The starting design was a 69-residue minibinder of three helices, the first two lying across the strands of its target, the sigma 54 modulation protein / S30EA ribosomal protein from Nitrobacteraceae.

Target: MQIAPEITFEGSESSDAARSQILSEIERLETHHHRITGCRVKVIAPSHKHRHGVGFQVHIWLTMPPHENIVVNQSGTNDVRHEHAQVAIKDAFAALRRQVDSLAA

Starting design: MKKTTNELFSEIYEMFSAMPDREEFFELVDEFAKEYAKANEAGSRAEKRRVLEKSHAEFVKLYEEWKAQ

Computed backbone of the complex, before any changes:
Amino acid sequence: MQIAPEITFEGSESSDAARSQILSEIERLETHHHRITGCRVKVIAPSHKHRHGVGFQVHIWLTMPPHENIVVNQSGTNDVRHEHAQVAIKDAFAALRRQVDSLAA
Amino acid sequence: MKKTTNELFSEIYEMFSAMPDREEFFELVDEFAKEYAKANEAGSRAEKRRVLEKSHAEFVKLYEEWKAQ
């Protein structure tokens, strides 16, 4: 892995499995997109009292010079599969990959 | 001298990262992510800059209000 990603968990303790999943997703992305210089991931647990969502929320902030910055917000609302962090993480990175691939064309 | 798009993006991220998870901050991030994705899909540099400037100003306002508490 060539970048030093930032991974933050809010509303729950960090999970080694979730962290490993996120690192694996970032490494896969780096394999095909060598210009990535920063990737910041925040995972927010569904039990947060300010939200009525049923699942984990995942934010990804990607930096890819010279002018390609991407933010993904995978909301935890309206998708019961996102009660599982691994599914929320997978879906967030799928959305990120679609945007990265479209900009790389 | 105007801030670059990269500086605006980084400042928005830093403000988001520093603030506690509150509904109004998440609403701002959600709106920003949707608008910025649309600007990327349109391939419009002008629209990307407009969205960044708009969101940056909204984040600054909430960030300063939060810090004043």

From the binder's first helix, Phe9, Ile12, Tyr13 and Phe16 gathered around target Trp61. The second helix covered target Ile44, His59 and Val71, and the third reached target Glu68. All structures and binding effects described here were computed by structure prediction, not measured in a laboratory. Each variant was ranked against the baseline, the best design up to that point.

Mutating Phe9 to Ser had a negative predicted effect. The first-helix ring had rested against target Trp61, Asn69, Ile70 and Val71, and with serine the binder could not be placed reliably. A small polar side chain probably could not cover this largely hydrophobic patch.

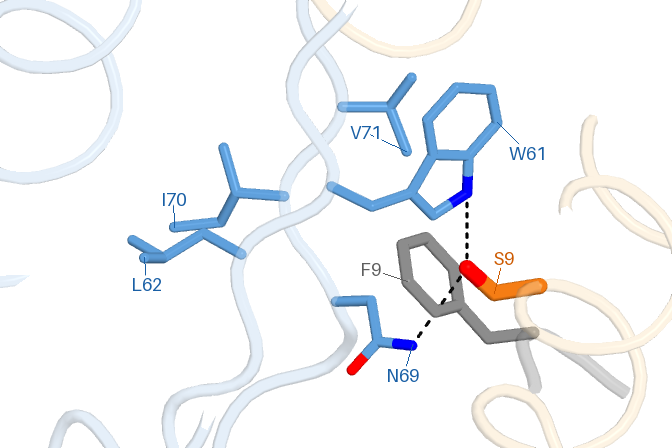
Phe9 to Ser, with the old side chain gray, the new one orange, and target residues including Trp61 and Val71 blue. Throughout, dashed lines are the polar contacts of just the one model drawn; a bond that most other predictions lack is treated as absent in the text.

Phe9 to Tyr left predicted binding about the same, and the baseline stood. Tyrosine still lay against target Trp61, Asn69 and Val71, and added hydrogen bonds to the backbone of target Leu62 and Ile70. These may only have repaid the cost of burying a hydroxyl.

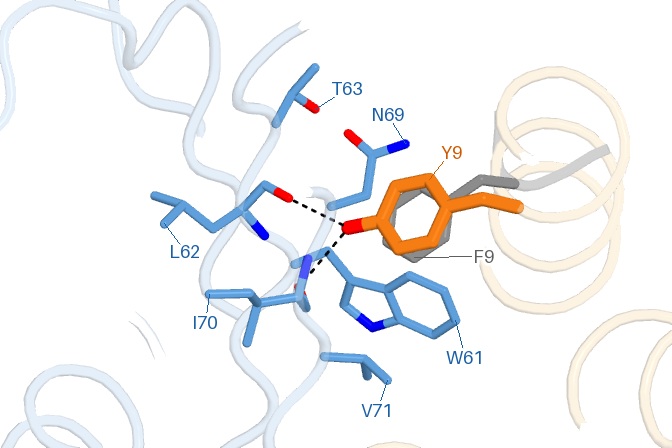
Phe9 to Tyr beside target Trp61, Leu62, Ile70 and Val71.

A variant combining Phe9 to Ser with Glu23 to Phe was expected to be a weaker binder. Glu23, in the second helix, had only grazed target His50 and Arg51. No dependable complex emerged, as with Ser9 alone, so the new ring evidently did not replace the lost one.

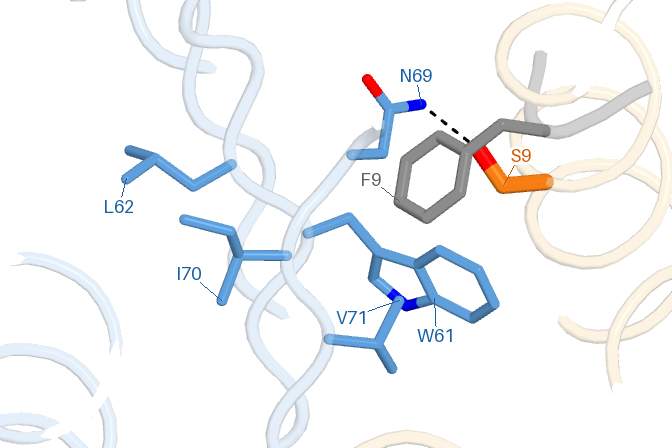
Phe9 to Ser beside target Trp61, Asn69, Ile70 and Val71.

For Phe26 to Leu with Lys48 to Leu, the predicted effect was negative. In the second helix, Phe26 had fitted against target Ile44, Arg51 and Gln57, whereas leucine scarcely reached the surface. In the third, Leu48 touched target Glu68 but could not keep lysine's salt bridge. Either loss could have been responsible.

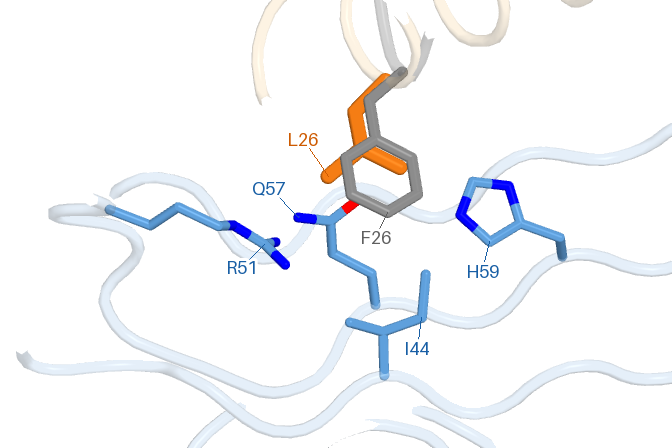
Phe26 to Leu near target Ile44, Arg51, Gln57 and His59.

Asn6 to Met and Tyr13 to Ile, both in the first helix, were together expected to give a far weaker binder. Asn6 had hydrogen-bonded to target Asn69 and the backbone of target Pro66, while Tyr13 had bonded to target Glu6 and leaned on target Arg40 and Trp61. Neither new side chain could supply those bonds, and the binder's position became uncertain.

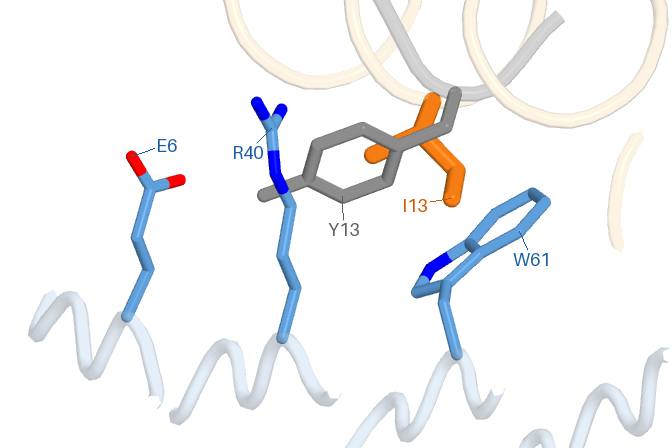
Tyr13 to Ile near target Glu6, Arg40 and Trp61.

The predicted effect of Phe26 to Asp was negative. No trustworthy arrangement was found, but a short, charged side chain was presumably a poor substitute for a ring against the hydrocarbon of target Ile44.

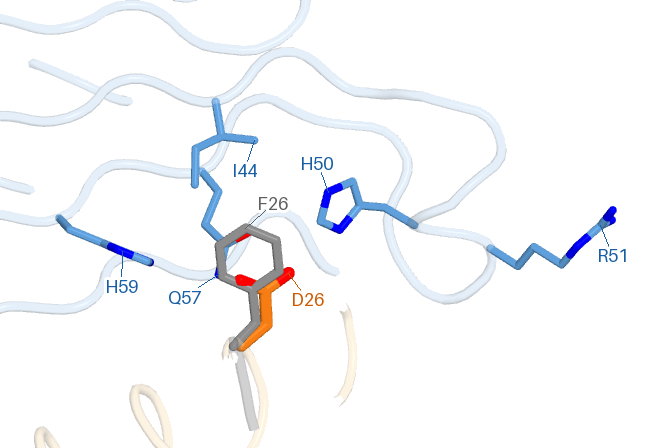
Phe26 to Asp among target Ile44, His50, Arg51 and Gln57.

Pairing Phe9 to Met with Ala33 to Trp had a strongly negative predicted effect. Phe9 and the second helix's Ala33 had both contacted target Val71, and the variant could not be positioned with confidence. Tryptophan may have been too bulky for that close approach, though losing the ring at position 9 could also have mattered.

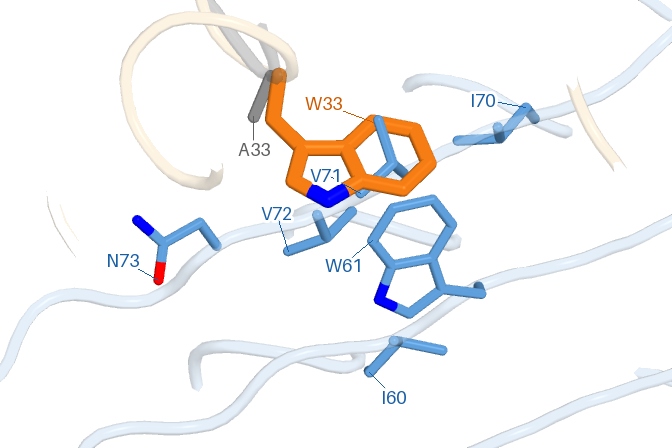
Ala33 to Trp near target Trp61 and Val71, with the variant laid onto the earlier design's pose.

With Ser10 to Met and Asp21 to Arg, the design was expected to be a stronger binder. Asp21, in the loop after the first helix, had held a negative charge near target Glu10. Arginine formed a salt bridge there, although it also approached the positive target Lys42. In the first helix, Met10 brushed target Arg40 and Thr63, where serine had made no lasting contact. Turning repulsion into attraction was a plausible explanation, but neither mutation was tested alone. Both entered the baseline.

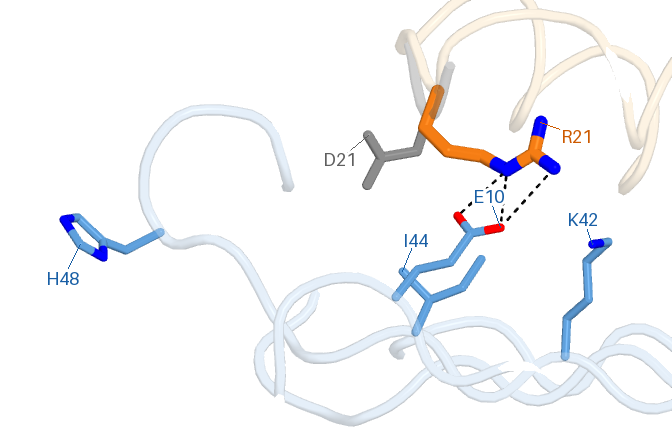
Asp21 to Arg near target Glu10, Lys42 and Ile44.

Asn6 to Asp with Phe16 to Asp was expected to make a much weaker binder. Asn6 had bonded to target Asn69, and Phe16, further along the first helix, had nestled against target Lys42, His59 and Trp61. The modelled complex was unreliable, perhaps because a carboxylate was costly to bury where a ring had been, though Asp6 could have contributed.

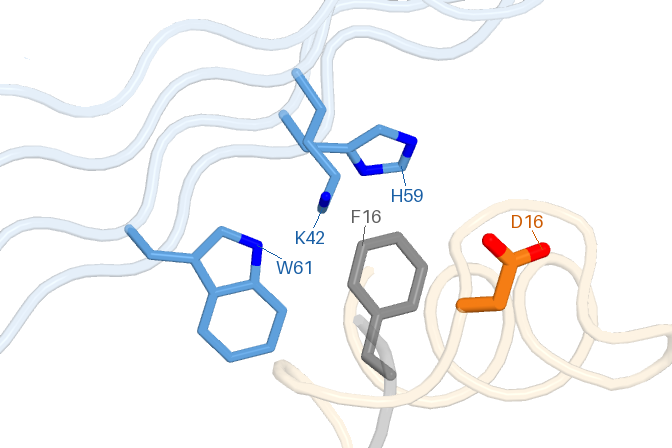
Phe16 to Asp near target Lys42, His59 and Trp61, with the variant laid onto the earlier design's pose.

Changing Tyr13 to Leu and Arg21 to Lys had a negative predicted effect. Leucine preserved the packing with target Arg40 and Trp61 but lacked the hydroxyl that had bonded to target Glu6. Lysine still touched target Glu10, yet made no salt bridge. New contacts elsewhere, including a salt bridge from binder Glu14 to target Arg40, apparently did not compensate.

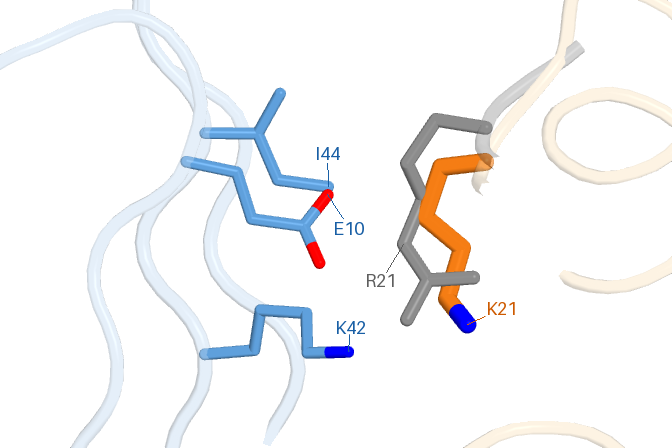
Arg21 to Lys beside target Glu10, Lys42 and Ile44.

The predicted effect of Thr5 to Ser with Arg45 to His was neutral, and neither was kept. Thr5, in the first helix, had skimmed target Pro66 and His67, and Arg45, in the third, had rested on that histidine. Neither replacement held a steady contact, suggesting that this edge of the interface contributed little.

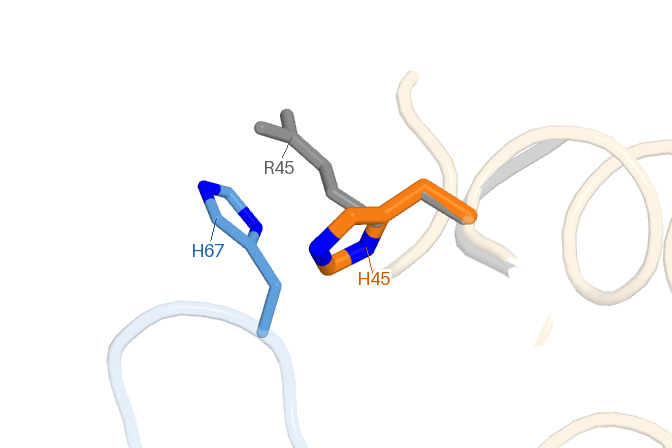
Arg45 to His near target His67.

Tyr13 to Asp alone was expected to yield a far weaker binder. The mutation removed the ring lying against target Arg40 and Trp61, and no secure placement remained. Aspartate would probably also repel target Glu6, tyrosine's hydrogen-bond partner.

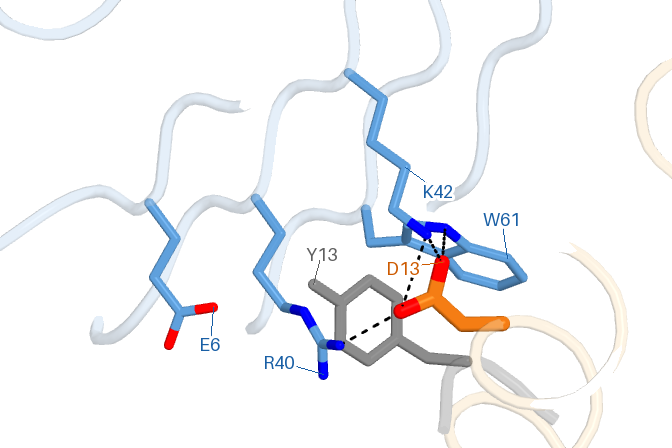
Tyr13 to Asp among target Glu6, Arg40, Lys42 and Trp61.

Mutating Pro20 to Met had a positive predicted effect. The loop proline had made no consistent contact, whereas methionine reached target Glu10, Lys42 and Ile44, and binder Arg21 no longer sat near the like charge of target Lys42. The flexible side chain probably helped by covering more surface, and this variant became the baseline.

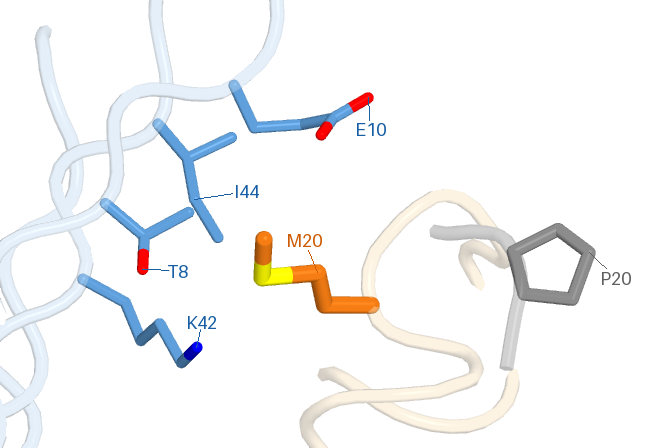
Pro20 to Met near target Glu10, Lys42 and Ile44, with the old binder laid onto the new pose.

A variant carrying Ser17 to Thr and Val29 to Leu was expected to be a weaker binder. Thr17, in the first helix, kept serine's hydrogen bond to target Lys42. In the second, Leu29 added target His59 and Trp61 to valine's contact with target Asn73. These gains did not explain the result, although contacts disappeared elsewhere, including that of binder Ala33 with target Val71.

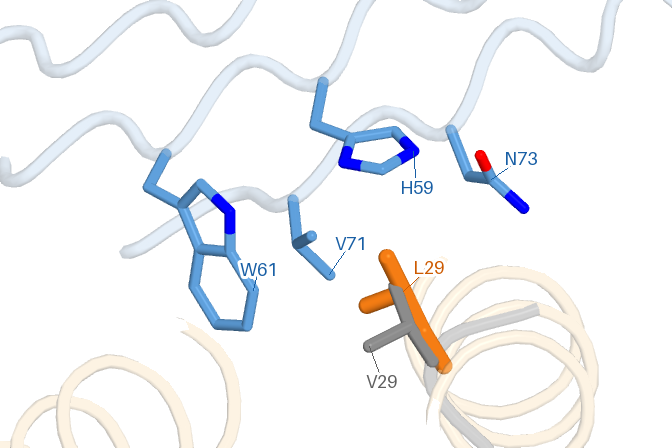
Val29 to Leu beside target His59, Trp61, Val71 and Asn73.

For Met20 to Pro with Tyr36 to Ser, the predicted effect was positive, and both passed into the baseline. Proline gave up methionine's contacts. In the second helix, Tyr36 had lightly touched target His67, Asn69 and Val71, and serine grazed only the last, while binder Asn40 gained a hydrogen bond to target Gln99. Only Ser36 distinguished this variant from the earlier, lower-ranked baseline with Pro20, so it accounted for the gain over that design. Removing a loosely engaged ring may have let the helix settle.

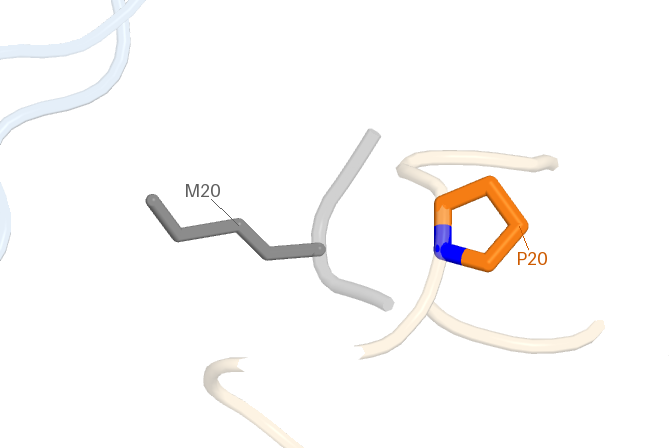
Met20 to Pro, with the old binder laid onto the new pose and no target residue close enough to draw.

Arg21 to Asp together with Lys48 to Tyr was expected to produce a weaker binder. Aspartate lost the salt bridge to target Glu10. Lys48 by then had no steady partner, while tyrosine met target Glu68 and bonded to the backbone of target Asn69. The loss in the loop may have outweighed these additions, though the mutations were not separated.

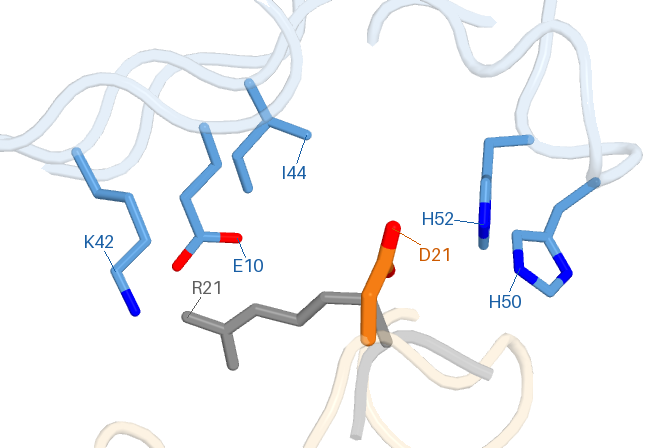
Arg21 to Asp near target Glu10, Lys42 and Ile44.

The best design of the series carried Ser10 to Met, Asp21 to Arg and Tyr36 to Ser. It was expected to be a far stronger binder than the start, and its interface was modelled with confidence.

Final design: MKKTTNELFMEIYEMFSAMPRREEFFELVDEFAKESAKANEAGSRAEKRRVLEKSHAEFVKLYEEWKAQ

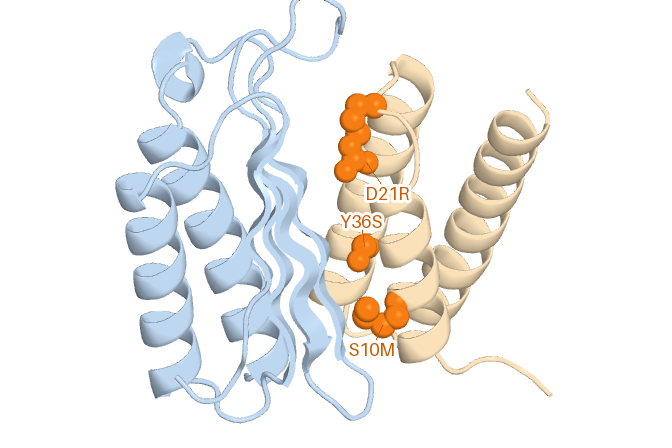
The final complex, with the target pale blue, the binder pale orange, and side chains that differ from the start as orange spheres.

Against this target, the predictions favored aromatic side chains around target Trp61 and Val71: Phe or Tyr at binder position 9, Tyr at 13 with its hydroxyl reaching target Glu6, and probably Phe at 16. Binder Phe26 extended the packing to target Ile44. Paired mutations pointed to Arg at 21, opposite target Glu10, and to keeping position 33 small. Serine was favored over tyrosine at 36, while Met20 helped in the presence of Tyr36 but was absent from the best design.

The predictions disfavored replacing the central rings with small polar or acidic side chains, and variants with aliphatic replacements there also ranked lower. Extra contacts did not ensure stronger predicted binding, particularly when they came with the loss of existing packing or the salt bridge to target Glu10.